A phenylalanine stood out among the charged side chains of a helix on the target, a macrophage migration inhibitory factor family protein from Marinomonas. This helix, a second helix and the loop following it formed the site for an antibody Fv.

Target sequence: MFRIRVRGLPFEDLEFLSERLIRKLASLTDLPASLFTLEYEKSIYLSVAGASSGFPYFEISWLNSSPQLKPKIATSIEELVRTAVEPQQEIVVVFHDIDEQNYFKNGKHV

Starting Fv: VH: QVQLQESGPGLVAPSQSLSITCTVSGFSLRRYYVNWVRQPPGKGLEWLGMIALNDYTAYNSALKSRLSISKDNSKSQVFLKMNSLHTDDTARYYCARMDQHGFDYWGQGTTVTVSS VL: DIVLTQSPASLSASVGETVTITCRASGNIYNELAWYQQKQGKSPQLLVYYANDLADGVPSRFSGSGSGTQYSLKINSLQPDDFGSYYCQHYDKPPYTFGGGTKLEIK

The two are predicted to dock like this:
């Protein structure tokens, strides 16, 4: 299970990059692409000055993660997404490691 | 229905600038990248640069100081400019659409000859 | 920048033969590799993407393979229409460089 939740990026841009993103990460991790899910989340960013444009924010929930791959995954996401955002735009990637003990599918541990 | 067509000057003198326009139809420049590729007579394909959905550009490292790519989404046009031309810049120039599956549609190309 | 070393530069073969063209990348390109066919006087046409997926309308006698830095295009049972030039290209990240090409000629 490798779940990618994305905020702060327009749907059309994420859709255009979606297959390349999934396939690149699957190749990098040596995992089947079927383990990857990509979710678009619409969000409104607020700051001290009111509404803001926000920034691309990638949350990765990864069952039985390989921590040594995280820097290359984050770099690969940045490189691909950079083609869809302004040159100075911040791109954030966050990892949520999932232990088997915390993951239930159809009411059972995997 | 998807078409790309290059329009360029044909003949250009050395040291001058080249401008080529790629006019697209059947798709939106807001949804696909466009790449520029050239092919000197009898030689292979050389990637020149690209423009992405958000006007992000990237260029061939050896040529980047002479290249500029821009677009007008409302006119469905992509522009290539190359400065300080040499006779070695004589080639057929293509624009190509890029989706998630590579360069899936190409223009027919336009020949540019750099000669005195 | 990723350099693609394509071999052979030229190849002569007869109709019905099987040929293989190779493409070596100077670094991992994560299967972001395409193959193009270019017939004399025509624009290139996409044959293969993601290293081994056939583009629409491409005959099954074409197949791509490889991973990491080593890739190949195989053409089984060559047909007269298969003669022309072949190029590999990566699209991992810009610059999206091409291999040097392979000219496939009828023997």
């Amino acid at each position: 299970m490798f779940r990618i939740r994305v905020r702060g990026l327009p749907f059309e841009d994420l859709e255009f990059l979606s297959e390349r993103l999934i396939r690149k990460l699957a190749s990098l991790t040596d995992l089947p692409a079927s383990l990857f899910t990509l979710e678009y989340e619409k969000s409104i960013y607020l700051s001290v000055a009111g509404a803001s444009s926000g920034f691309p924010y990638f949350e990765i929930s990864w069952l039985n993660s390989s921590p040594q791959l995280k820097p290359k995954i984050a770099t690969s996401i940045e490189e691909l997404v950079r083609t869809a955002v302004e040159p100075q735009q911040e791109i954030v990637v966050v990892f949520h490691d999932i232990d088997e003990q915390n993951y239930f599918k159809n009411g059972k541990h995997v | 229905q998807v078409q790309l067509q290059e329009s360029g000057p044909g003949l250009v003198a050395p040291s001058q600038s080249l401008s080529i326009t790629c006019t697209v139809s059947g798709f939106s420049l807001r949804r696909y990248y466009v790449n520029w590729v050239r092919q000197p007579p009898g030689k292979g394909l050389e990637w020149l640069g690209m423009i992405a959905l958000n006007d992000y550009t990237a260029y061939n490292s050896a040529l980047k100081s002479r290249l500029s790519i821009s677009k007008d989404n409302s006119k469905s046009q992509v522009f290539l400019k190359m400065n300080s031309l040499h006779t070695d810049d004589t080639a057929r120039y293509y624009c190509a659409r890029m989706d998630q599956h590579g360069f899936d549609y190409w223009g027919q190309g336009t020949t540019v000859t750099v000669s005195s | 920048d990723i350099v693609l070393t394509q071999s052979p530069a030229s190849l002569s073969a007869s109709v019905g033969e099987t040929v293989t063209i190779t493409c070596r990348a100077s670094g991992n390109i994560y299967n972001e590799l395409a193959w193009y066919q270019q017939k004399q006087g025509k624009s290139p046409q996409l044959l293969v993407y993601y290293a081994n997926d056939l583009a629409d309308g491409v005959p099954s006698r074409f197949s791509g393979s490889g991973s990491g830095t080593q890739y190949s295009l195989k053409i089984n049972s060559l047909q007269p229409d298969d003669f022309g030039s072949y190029y590999c290209q990566h699209y991992d990240k810009p610059p999206y460089t091409f291999g040097g090409g392979t000219k496939l000629e009828i023997k």

Every structure and outcome here came from computer prediction, and none was measured in an experiment. Residues marked HC or LC belong to the antibody's heavy or light chain, and unmarked residues to the target, with each chain numbered sequentially.

At the outset, the heavy chain covered that phenylalanine, F16, along with T83 and the nearby loop, while the light chain faced R20, R23 and K24. Each variant was built on the best design so far, the incumbent, and compared with it.

With HC M98→D + HC Q100→Y, computed binding went down. In CDR-H3, HC M98 had only grazed F16 and R20, but HC Q100 had hydrogen-bonded to the target backbone from E15 to R20. The variant could not be placed reliably, leaving both the new charge and the bulky ring as possible causes.

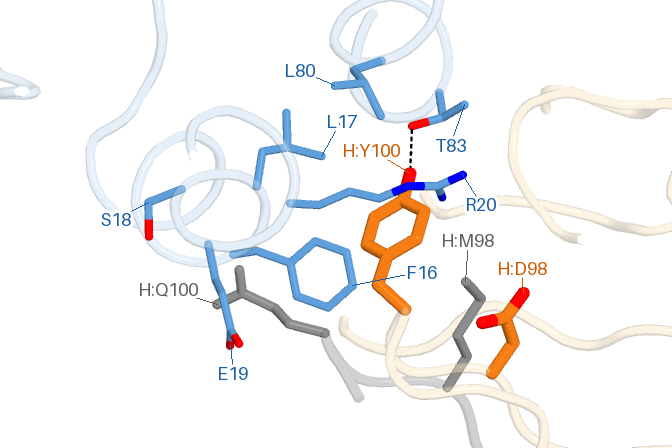
HC M98→D + HC Q100→Y near F16, E19 and R20, with old side chains gray, new ones orange and target residues blue. Dashes in these pictures mark polar contacts in a single prediction; the description keeps to bonds found in a majority of the models.

LC Y50→D ranked far lower. This CDR-L2 tyrosine had lain against E19, R20 and R23 and hydrogen-bonded to the R20 backbone. No dependable complex emerged. Aspartate might seem suited to the arginines, but it probably sacrificed a broad packing surface while bringing negative charge near E19.

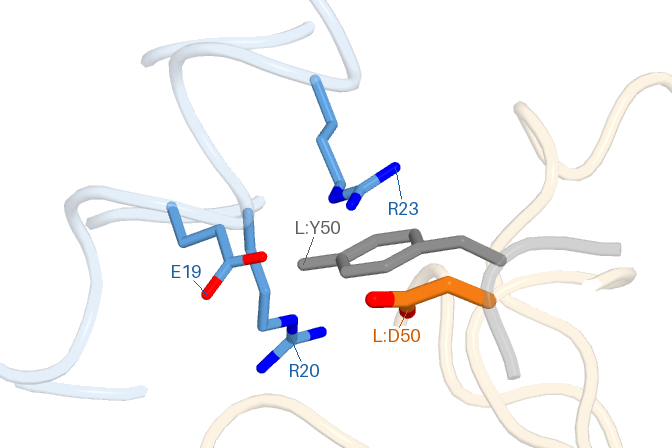
LC Y50→D beside E19, R20 and R23.

HC Y56→D sent computed binding sharply down. The CDR-H2 ring had rested on T83, and the variant's position was uncertain. A carboxylate, which is costly to strip of water, may have been a poor partner for that surface.

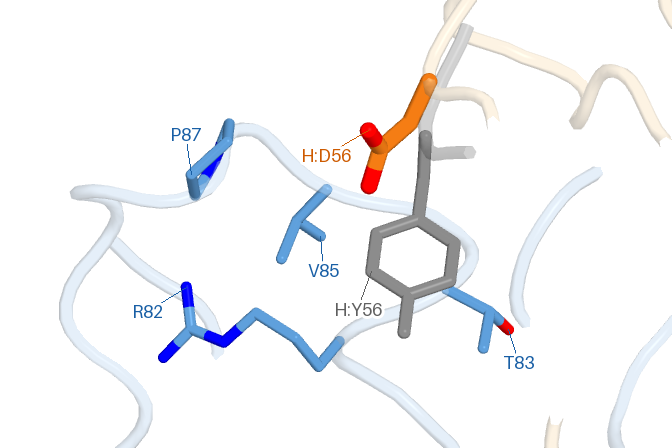
HC Y56→D near R82, T83, V85 and P87.

LC Y50→E ranked far lower, again without a trustworthy model of the complex. Glutamate's extra reach did not make up for the tyrosine's contacts with E19, R20 and R23, suggesting that aspartate's shortness had not been the main problem.

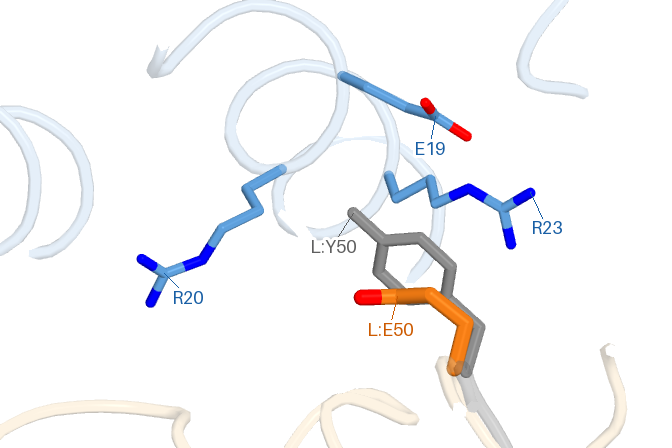
LC Y50→E with E19, R20 and R23.

HC L53→I + HC Q100→N left computed binding about level, and the incumbent stayed. In CDR-H2, isoleucine kept the leucine's contact with F16 and exchanged D13 for A84. The shorter amide at HC 100 retained a backbone hydrogen bond only to F16, while LC Y30 gained one to S27. Apparently the glutamine's full network was dispensable in this combination.

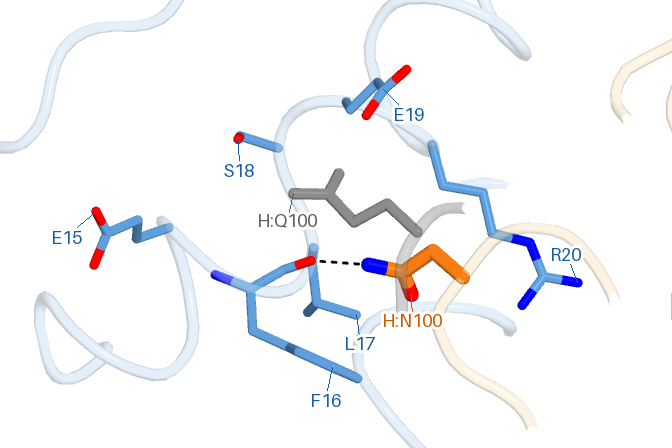
HC Q100→N along the helix from E15 to R20.

HC Y56→A + LC Y30→W ranked about the same and was not kept. Alanine scarcely reached T83. In CDR-L1, tryptophan preserved the contact with L28 and added K24, but gave up the hydrogen bond to K72. Either the ring at HC 56 was not essential, or gains elsewhere, including a salt bridge from HC R31 to E15, offset its loss.

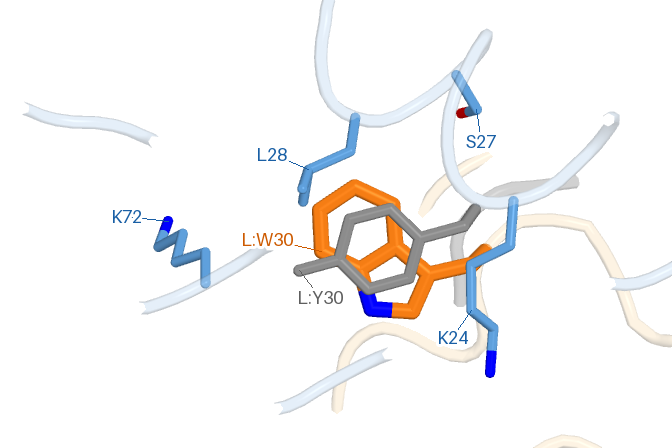
LC Y30→W among K24, S27, L28 and K72.

For HC L53→Y + HC Y56→L, computed binding went down steeply. The original residues had covered D13, F16 and T83, and their replacements gave no reliable arrangement. Tyrosine may have crowded F16, but the two effects could not be separated.

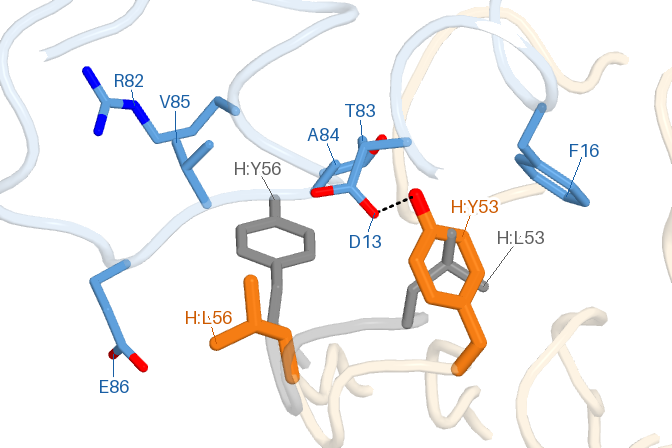
HC L53→Y + HC Y56→L near D13, F16, T83 and A84.

LC Y50→M ranked lower. Methionine still lay against R23 but lost the tyrosine's contacts with E19 and R20, including the hydrogen bond. Taken with the two acids, this suggested that an uncharged side chain was less disruptive here, yet no match for a ring bearing a hydroxyl.

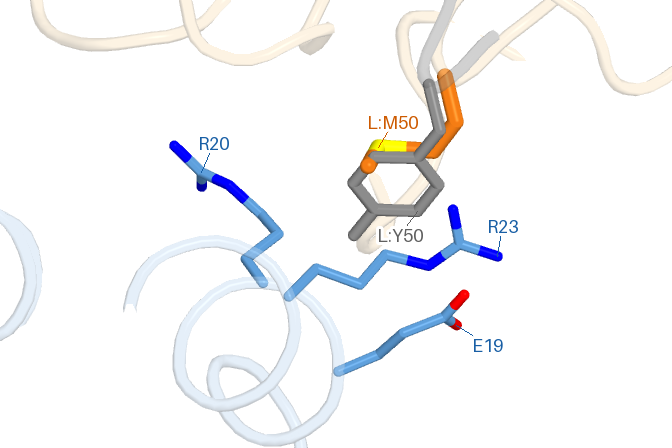
LC Y50→M facing E19, R20 and R23.

HC L53→V + LC N31→Q ranked far lower. The leucine had touched D13 and F16, whereas the CDR-L1 asparagine had merely brushed S27. Valine may have been too short to cover F16, although without a credible complex the glutamine could not be excluded as the cause.

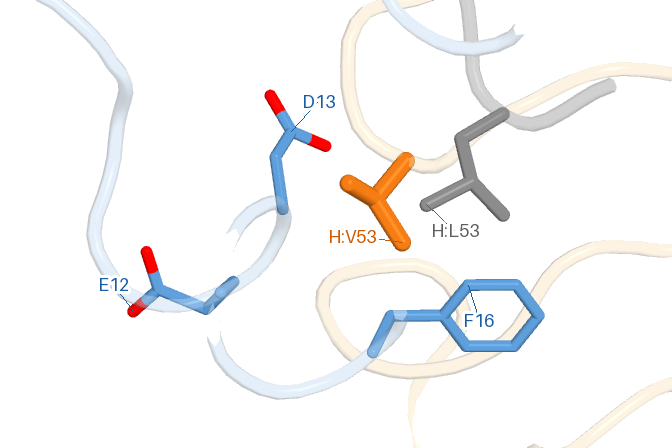
HC L53→V next to E12, D13 and F16.

LC D92→S made little difference to computed binding and was set aside. The CDR-L3 aspartate had engaged K24 through a salt bridge and a backbone hydrogen bond, and serine kept neither. Water may have screened that ion pair, or new contacts, such as HC R31 with E15, may have compensated.

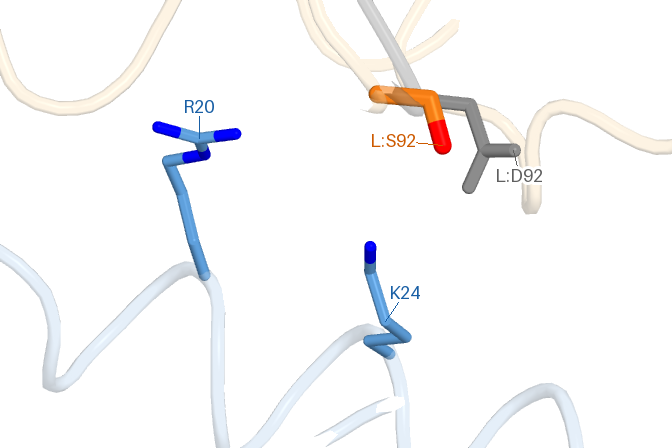
LC D92→S near R20 and K24.

With HC Y32→G, computed binding went up, and the variant became the incumbent. Tyrosine and glycine alike made only glancing contact with F16. Elsewhere, LC Y30 gained a backbone hydrogen bond to S27 and LC E32 stopped packing against K24. These contacts did not explain the gain, though glycine may have let CDR-H1 settle differently.

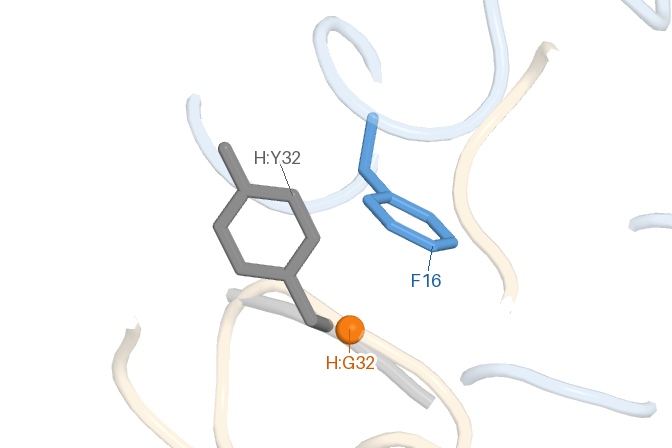
HC Y32→G beside F16.

HC Y33→L + LC P94→F ranked higher, and both substitutions were carried forward. In CDR-H1, leucine still touched T83 but lost the tyrosine's hydrogen bond to it and the contact with F16. In CDR-L3, phenylalanine reached E79 and T83, where proline had made no lasting contact, and HC Y56 shifted from T83 toward P87. Nonpolar enclosure of T83 by both chains plausibly outweighed the lost hydrogen bond, but neither substitution was tested alone.

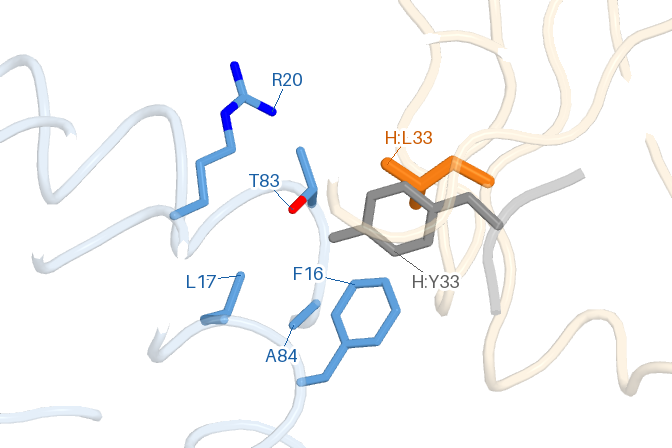
HC Y33→L near F16, R20, T83 and A84.

HC D55→I + HC D99→F brought computed binding down. Isoleucine in CDR-H2 met P87 and phenylalanine in CDR-H3 met F16, both of which the aspartates had hardly touched. However, HC L33 came away from T83. The added hydrophobic contacts may have cost a more useful one, or the aspartates may have supported the loop shapes.

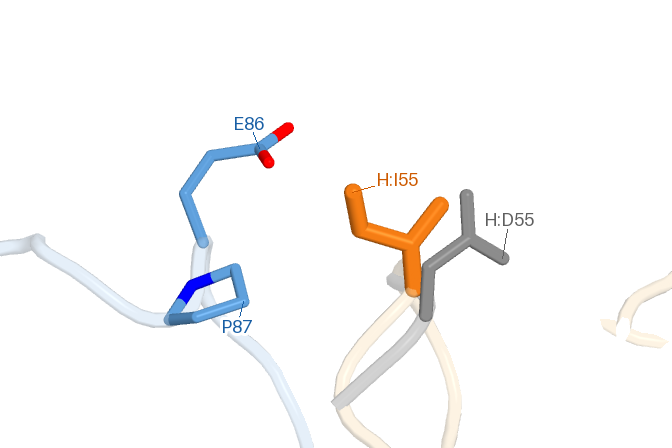
HC D55→I beside E86 and P87.

HC Y56→L + LC N31→D ranked lower. The tyrosine now spanned R82 and P87, whereas leucine reached only R82. Aspartate added a hydrogen bond to S27, but HC L33 again lost T83. Reduced packing in that region was a possible cause, though the new charge could also have contributed.

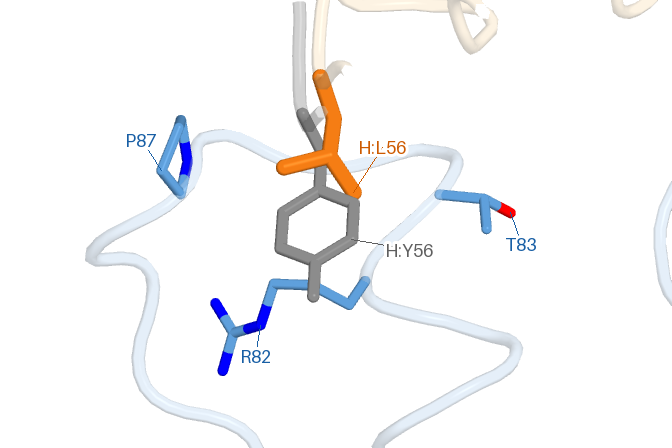
HC Y56→L with R82, T83 and P87.

Computed binding went up with HC A52→G + HC N54→Y, which became the incumbent. Asparagine had hydrogen-bonded to the A84 backbone and touched V85 and E86. Tyrosine lay across all three and extended to D13, packing against it and forming a hydrogen bond. Glycine largely relinquished alanine's contact with T83, which HC M50 now touched. The ring seemed to bridge helix and loop, perhaps with room supplied by glycine, so the credit belonged to the pair.

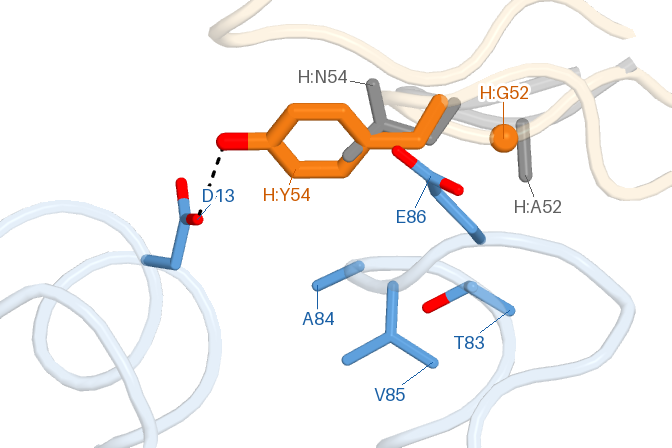
HC A52→G + HC N54→Y near D13, T83, A84, V85 and E86.

HC L53→G + LC D92→I ranked far lower. Glycine kept a backbone hydrogen bond with T83 but lost the leucine's packing on F16 and A84, and HC Y54 let go of D13. Isoleucine kept the backbone hydrogen bond to K24 without the salt bridge. Since serine had been tolerated at LC 92 in an earlier background, the missing leucine was the likelier cause, though this remained unproven.

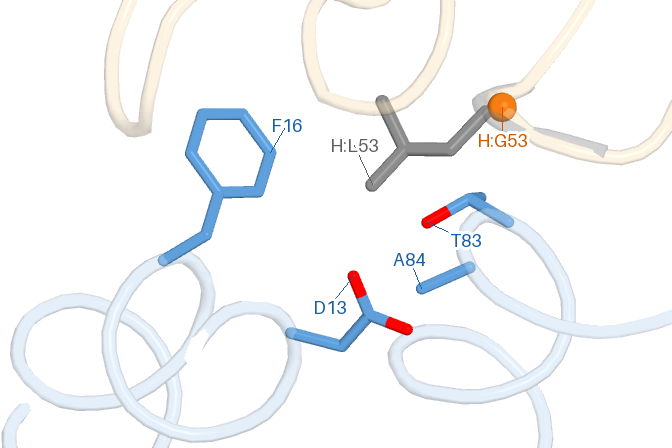
HC L53→G among D13, F16, T83 and A84.

The best design overall carried HC Y32→G + HC Y33→L + HC A52→G + HC N54→Y + LC P94→F. It ranked far higher than the starting Fv, and its interface was predicted with confidence.

Final Fv: VH: QVQLQESGPGLVAPSQSLSITCTVSGFSLRRGLVNWVRQPPGKGLEWLGMIGLYDYTAYNSALKSRLSISKDNSKSQVFLKMNSLHTDDTARYYCARMDQHGFDYWGQGTTVTVSS VL: DIVLTQSPASLSASVGETVTITCRASGNIYNELAWYQQKQGKSPQLLVYYANDLADGVPSRFSGSGSGTQYSLKINSLQPDDFGSYYCQHYDKFPYTFGGGTKLEIK

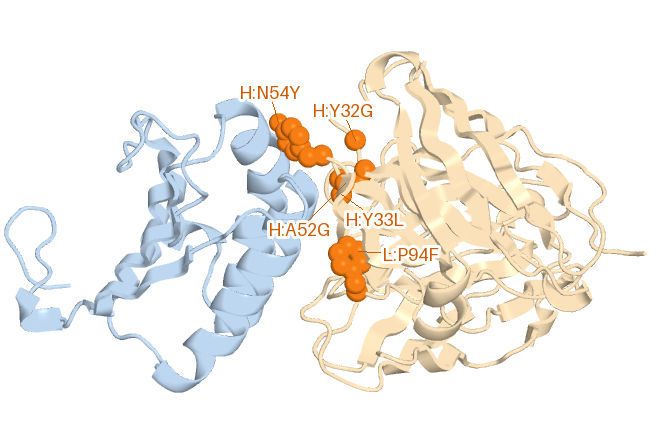
The final complex, with the target pale blue, the antibody pale orange and side chains that differ from the start shown as orange spheres.

For this target, the predictions favored a nonpolar cover over F16, T83 and A84, bordered by aromatic and polar contacts. Leucines at HC 33 and HC 53 and phenylalanine at LC 94 formed that cover, while tyrosine at HC 54 linked D13 to the loop and tyrosine at HC 56 lay on R82 and P87. Glycine suited HC 32 and, alongside the new tyrosine, HC 52. An amide at HC 100 met the helix backbone. On the basic face, LC 50 preferred tyrosine to every replacement tried. LC E32, LC D53 and LC D92 paired with R20, R23 and K24, although the salt bridge from LC D92 appeared expendable.

The predictions argued against acids at LC 50 or HC 56. Less certainly, because the substitutions came in pairs, they disfavored anything much smaller or larger than leucine at HC 53, and added hydrophobic bulk that drew HC L33 away from T83.